# Designing a minibinder for an Alicyclobacillus PepSY domain-containing protein

Target, a PepSY domain-containing protein from Alicyclobacillus: MNSSVQVSREALRAAFLASREAYTKKLQKYAKCSPSEAKKVIESAHPNMKIDNLELRNIRTNLVYMATAENDDNRFLVVIDAGNAKVLLDRPLPTHHERVFAGG

Starting minibinder: SKFMKALRELYLKVKRAKENGVYPGDTGVFYKDGSGVWYDDDFEVFLIIPSKNSELSDKEVQKVINYKKSNGFSEDRIFIL

Co-folded model of the target and the binder:
């Protein structure tokens, strides 16, 4: 039995992401590193690459920026400490969209 | 261990959500010191946050990696911060 009102999967995801954006916006004041500073750090590490999806995230109590840096052949996941601008992670990420669980 | 049980439940939650096209929501398992495992659905990665206080041991980190591999999760999407 379906309810009389259906919500698309895209709308549900958008609502969750909007909620996350709202609370991370409140956390921006604790980020001593600005988004512009984080972007410059990534640009220095990966010159001439497109930086995509740069967003502030809290991972429990750890406040970071997460982004990808990519060109035609390469894609990197980059994580920046929002307190001191240190690169916490800079690793290759698969360029084609593979399933998260390969066997299932 | 209690941590490994919670980790297995996290994996099942993420797997079920991805199979059904649903956003997994809040998807981390952590010790008190903030070490643990986090799934980020935007980047589709698991992040292992190492312990400053030895709560998440190096042995447990290796078990996390091995568990993911034995359950078909791509190791190219598993990272240690």
């Amino acid at each position: 039995m379906n309810s009389s009102v259906q919500v698309s999967r895209e709308a549900l995801r958008a609502a969750f992401l909007a909620s996350r954006e709202a609370y991370t916006k409140k956390l921006q004041k604790y980020a001593k590193c600005s988004p512009s500073e984080a972007k410059k750090v990534i640009e220095s590490a990966h010159p001439n690459m497109k930086i995509d999806n740069l967003e502030l995230r809290n991972i429990r109590t750890n406040l970071v920026y997460m982004a990808t840096a990519e060109n035609d052949d390469n894609r990197f996941l980059v994580v920046i400490d929002a307190g001191n601008a240190k690169v916490l992670l800079d690793r290759p990420l698969p360029t084609h969209h593979e399933r998260v669980f390969a066997g299932g | 261990s209690k941590f490994m049980k919670a980790l297995r439940e996290l994996y099942l939650k993420v797997k079920r959500a991805k199979e059904n096209g649903v956003y997994p929501g809040d998807t981390g398992v952590f010790y008190k010191d903030g070490s643990g495992v986090w799934y980020d659905d935007d980047f589709e990665v698991f992040l292992i946050i190492p312990s400053k206080n030895s709560e998440l041991s190096d042995k447990e980190v290796q078990k996390v990696i091995n568990y993911k591999k034995s359950n078909g999760f791509s190791e190219d999407r598993i990272f240690i911060l």

All structures and binding effects described here were computed, and none was measured.

## The binder's C-terminal segment and the flanks of the interface

Trial 1 made the binder mutation L81->R, which was predicted to weaken binding greatly relative to the starting design. L81, the binder's C-terminal residue, had rested against the target's V79 and L89. With arginine, the model could no longer place the binder reliably, probably because these hydrophobic side chains offer a charge no partner.

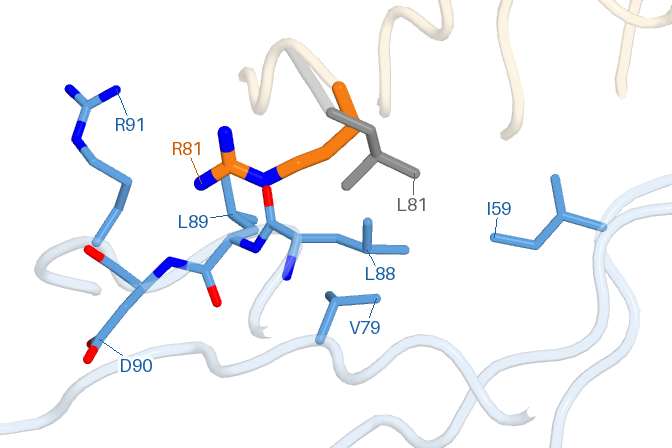
L81->R overlaid on the earlier pose near target V79 and L89, with the old side chain gray, the new one orange and target residues blue. In every panel, a dashed line is a polar contact in that particular model; only those that persist from model to model count as bonds in the text.

In trial 2, Y31->W/D76->Y also ranked far worse than the starting design. Y31, in the binder's first strand, had only grazed target R60, while the loop residue D76 lay against target P94, close to the like charge of E98. Removing that repulsion might seem helpful, but the binder's position became uncertain, and neither of the larger side chains can be blamed alone.

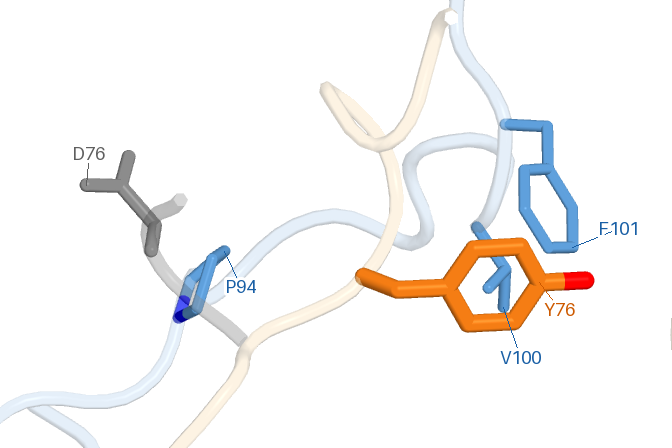
D76->Y overlaid on the earlier pose, with target P94, V100 and F101.

Trial 3, F79->W, gave a much poorer predicted binder. From the fourth strand, F79 had nestled among the target's L77, L89, R91 and L93. Tryptophan is also aromatic, yet no dependable binding arrangement emerged, which suggests a site with little room for a larger ring.

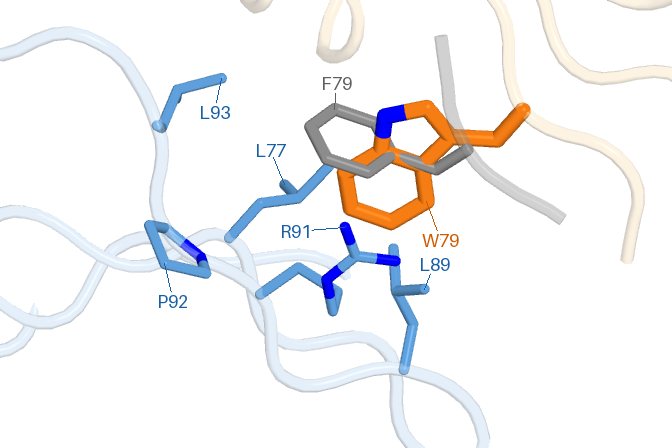
F79->W overlaid on the earlier pose, among target L77, L89, R91 and L93.

With D42->F, trial 4 was far less likely to bind, by the model. The loop residue D42 had formed salt bridges with target R13, R20 and R57, despite lying near E55. Phenylalanine cannot balance these clustered positive charges, a likely reason that the complex was no longer well defined.

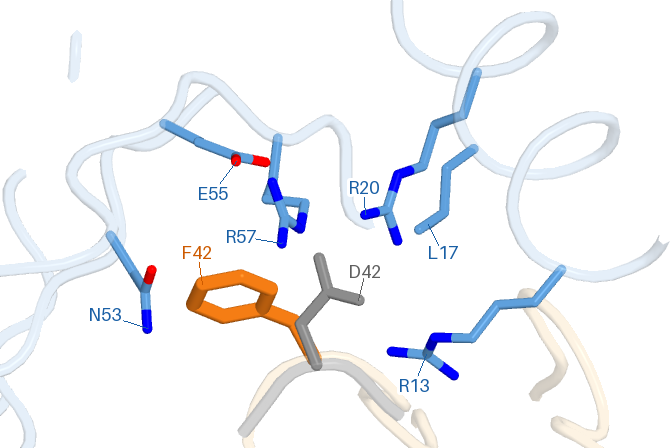
D42->F overlaid on the earlier pose, with target R13, R20, E55 and R57.

Trial 5 combined K15->Q/E19->F in the first helix and was far inferior by the score, so the starting design remained the best design so far. K15 had leaned on target F101, as lysine's long carbon chain can on an aromatic ring, whereas E19 had no consistent contact. The variant's placement was unreliable, and either mutation could have been responsible.

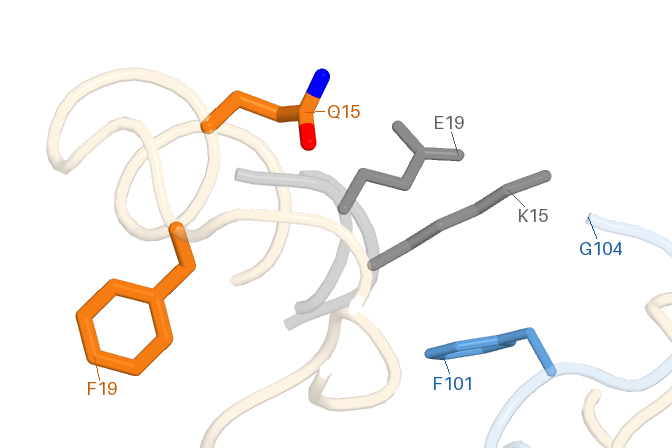
K15->Q/E19->F overlaid on the earlier pose, near target F101 and G104.

## The central strands and the loop between them

Trial 6, W38->Y/D41->Y, was predicted to strengthen binding and became the best design so far. In the second strand, Y38 kept the contact that tryptophan had made with target I59. In the following loop, Y41 gave up the aspartate's salt bridge and only brushed target R13.

Nearby, binder F43 gained a contact with target E55, and binder D42 was no longer close to that like charge. The loop may have settled more comfortably, but the gain cannot be assigned to either mutation alone.

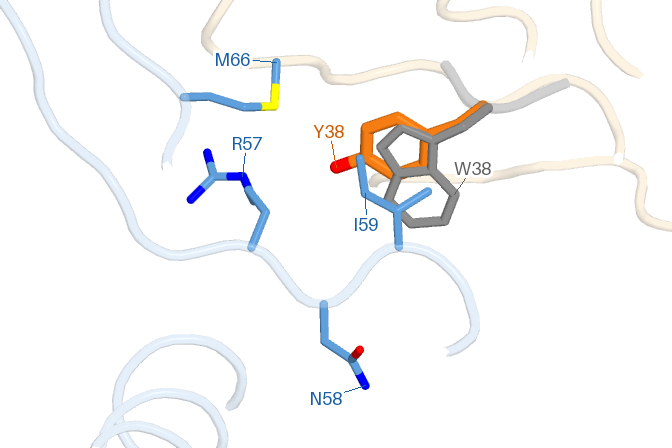
W38->Y, with target R57, N58, I59 and M66.

Trial 7 added L47->N to this design and ranked far worse. L47, in the third strand, had been in contact with target M66. Asparagine is similar in size but polar, and a methionine side chain is a poor partner for its amide. That mismatch may explain why the model found no trustworthy arrangement.

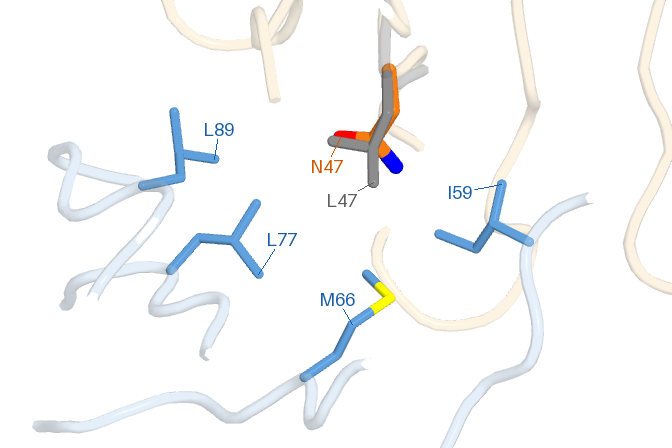
L47->N overlaid on the earlier pose, with target I59, M66, L77 and L89.

In trial 8, Y41->F left predicted binding about the same and was not kept. The slight touch on target R13 gave way to a contact with target F16, while binder Y23 lost its own contact with R13. The tyrosine's hydroxyl therefore appeared dispensable.

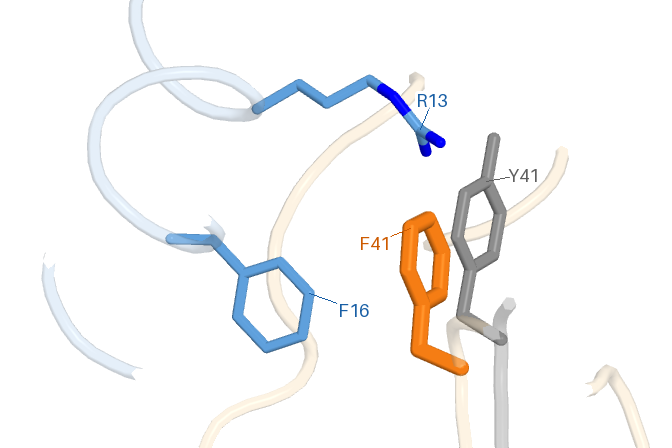
Y41->F, beside target R13 and F16.

F79->R, in trial 9, made a much poorer predicted binder, with no clear placement on the target. It put a positive charge where the ring had met target L77, L89, L93 and the positively charged R91. Together with the tryptophan result, this suggests that the site favors both the size and the nonpolar character of phenylalanine.

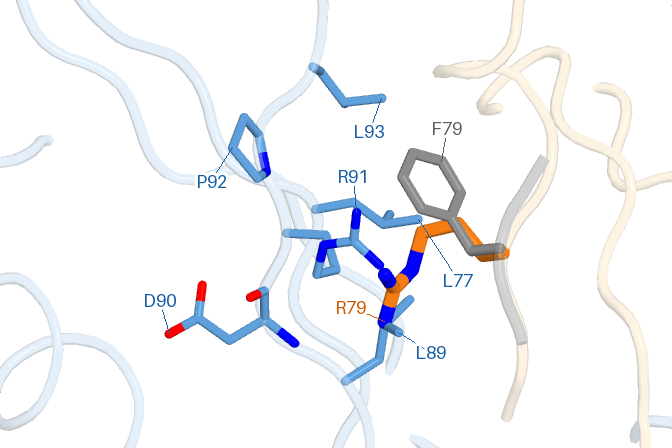
F79->R overlaid on the earlier pose, among target L77, L89, R91 and L93.

Trial 10 tried F43->M/R77->L, which was less likely to bind, by the model. F43 had reached from its loop across the target's N53, E55, M66, A67, T68 and L77. Binder R77, also in a loop, had lain against target P94 and V100, near the like charge of target R75.

The variant docked differently. M43 met target M66, V79 and L89 and made a backbone hydrogen bond with R60, while the binder's new L77 met target I59 and R60. These contacts belonged to a poorer-ranking arrangement, and the two mutations' effects cannot be separated.

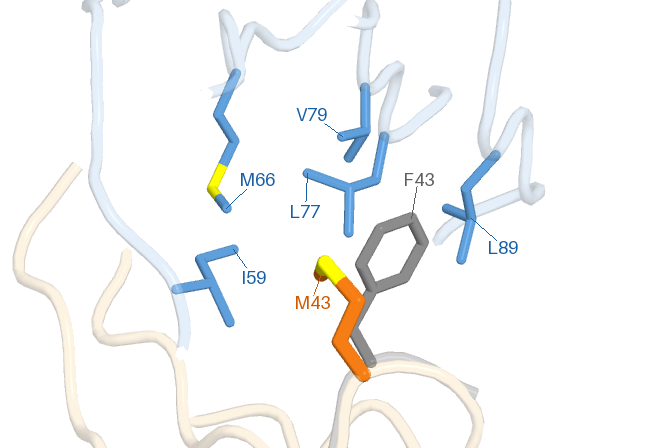
F43->M, with the old binder overlaid on the new pose near target M66, V79 and L89.

Trial 11, D40->M/L47->A, was predicted to weaken binding sharply. D40, in the second strand, had formed a salt bridge with target R57, and both D40 and L47 had touched target M66. Methionine removed the charge and alanine removed most of a hydrophobic side chain. Either loss could explain why the binder's position was left unresolved.

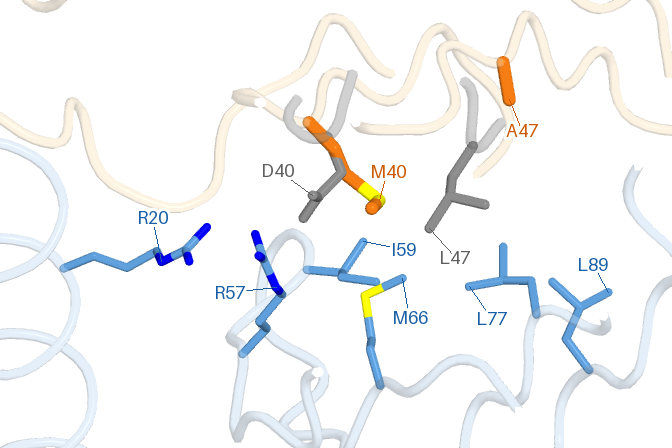
D40->M/L47->A, with target R20, R57, I59 and M66.

In trial 12, D26->E/F43->A was far inferior by the score. The loop residue D26 had touched target F16 and formed a salt bridge with R20. The binder adopted a different orientation, in which E26 merely skimmed target E98 and R99. In place of phenylalanine's broad contact, A43 made only faint ones with target I59, M66, L77, V79 and L89.

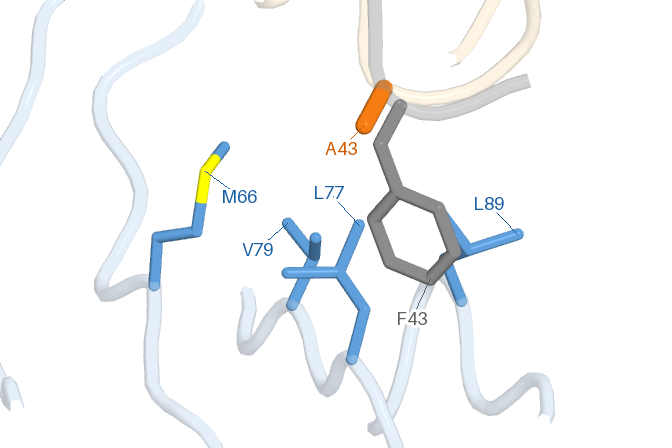
F43->A, with the old binder overlaid on the new pose near target M66, L77, V79 and L89.

Trial 13, D26->E/F43->M, ranked worse, and the trial 6 design remained the best design so far. The binder shifted, leaving E26 without a lasting contact and M43 only grazing target M66 and L77. Binder Y23 also lost target F16, and binder D40 lost target M66.

Trials 12 and 13 differed only at position 43, where methionine did less harm than alanine, plausibly by filling more of the ring's space. Neither mutation in this pair was tested alone.

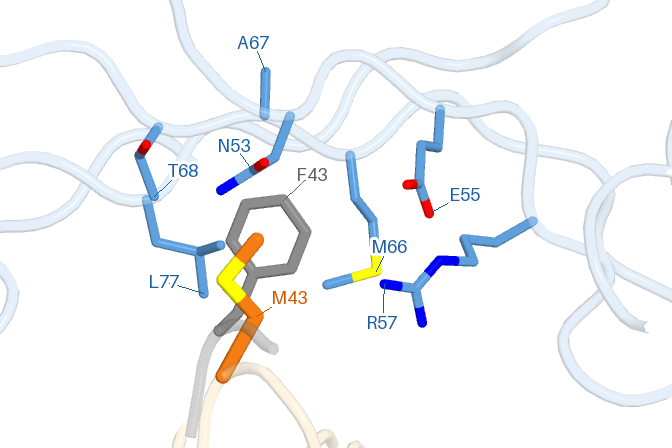
F43->M, with target N53, E55, M66, T68 and L77.

## The helices and the rim of the interface

Trial 14 introduced K68->L, which gave a better predicted binder and became the best design so far. Neither lysine nor leucine at this position in the second helix made steady contact with the target, and binder D26 even lost its salt bridge with target R20. The contacts do not explain the gain. Leucine may have steadied the binder's own fold, but that is conjecture.

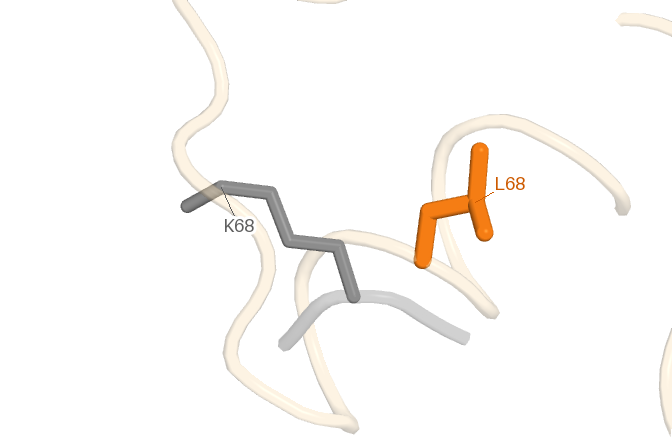
K68->L, with no target residue close enough to be drawn.

Built on that design, R77->Y in trial 15 ranked about the same and was not carried forward. Tyrosine kept the arginine's contacts with target P94 and V100 and added L93 and E98, while binder E44 lost touch with V100. A wider contact at one position thus brought no clear predicted benefit.

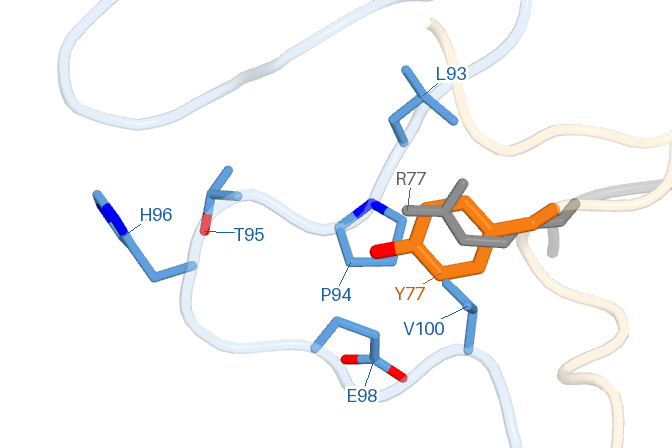
R77->Y, with target L93, P94, E98 and V100.

Trial 16, E9->A, made no real difference to predicted binding and was also set aside. This position in the first helix had no regular contact with the target before or after, so its charge probably mattered little to the interface.

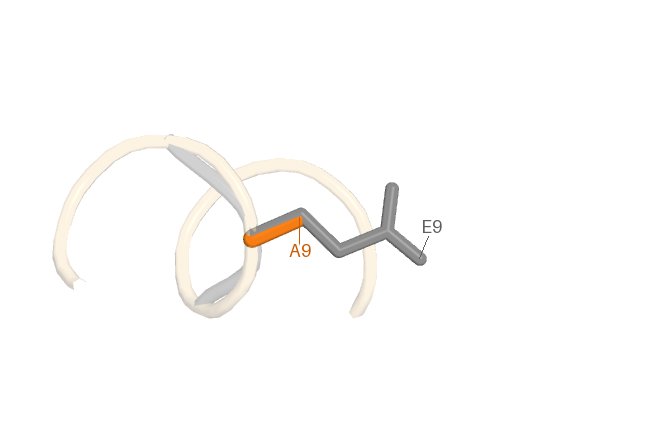
E9->A, with the old binder overlaid on the new pose and no target residue close enough to be drawn.

With N20->Q, trial 17 was about as likely to bind, by the model, and was not adopted. Q20, in the first helix, made a backbone hydrogen bond with target R9, whereas N20 had no steady contact in the best design so far. N20 had made such a bond in the starting design, so it looked like a marginal interaction that came and went.

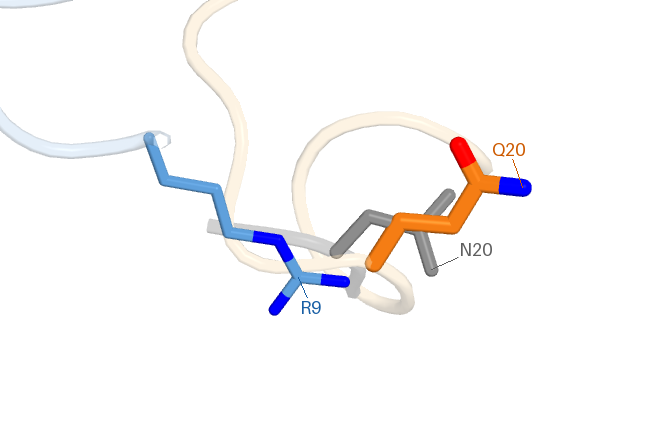
N20->Q, with the old binder overlaid on the new pose near target R9.

## What this target wants from a binder

The best design overall came from trial 14 and carried W38->Y/D41->Y/K68->L. It ranked far better than the starting design, and its interface was predicted with confidence.

Final sequence: SKFMKALRELYLKVKRAKENGVYPGDTGVFYKDGSGVYYDYDFEVFLIIPSKNSELSDKEVQKVINYLKSNGFSEDRIFIL

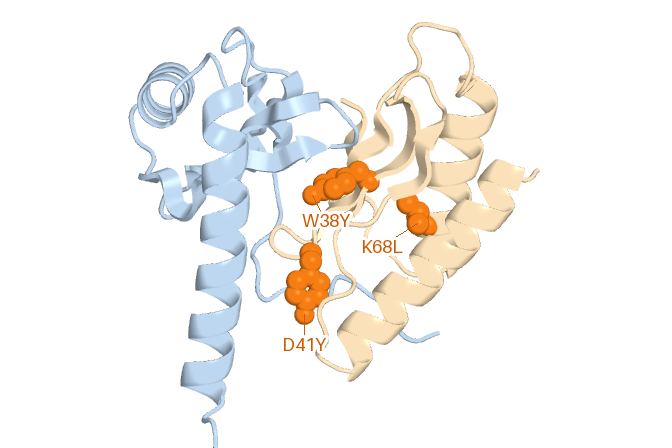
The whole final complex, with the target pale blue, the binder pale orange and the side chains that differ from the start as orange spheres.

The predictions favor hydrophobic side chains against the target's strands. Binder F79 and L81 covered the patch around target L89, and binder L47 met target M66, with single mutations supporting all three choices. Binder F43 spanned the surface around target M66 and L77, and every variant that replaced it ranked worse, though each carried a second mutation.

They also favor acidic side chains facing the target's arginines: D42 toward R20 and R57 and, on less direct evidence, D40 toward R57. Binder position 41 did not need its charge and accepted tyrosine or phenylalanine. Binder Y38 lay against target I59. On the flank, the binder's first helix and F73 met target F101, while binder G72 and S74 formed backbone hydrogen bonds with target A102 and V100, although none of these positions was tested alone.

The predictions argue against arginine at binder positions 79 and 81, a larger ring at 79, a polar side chain at 47 and a hydrophobic ring in place of D42. They left more freedom at positions 9, 20, 41 and 77, and they favored leucine at 68 even though it made no steady contact with the target.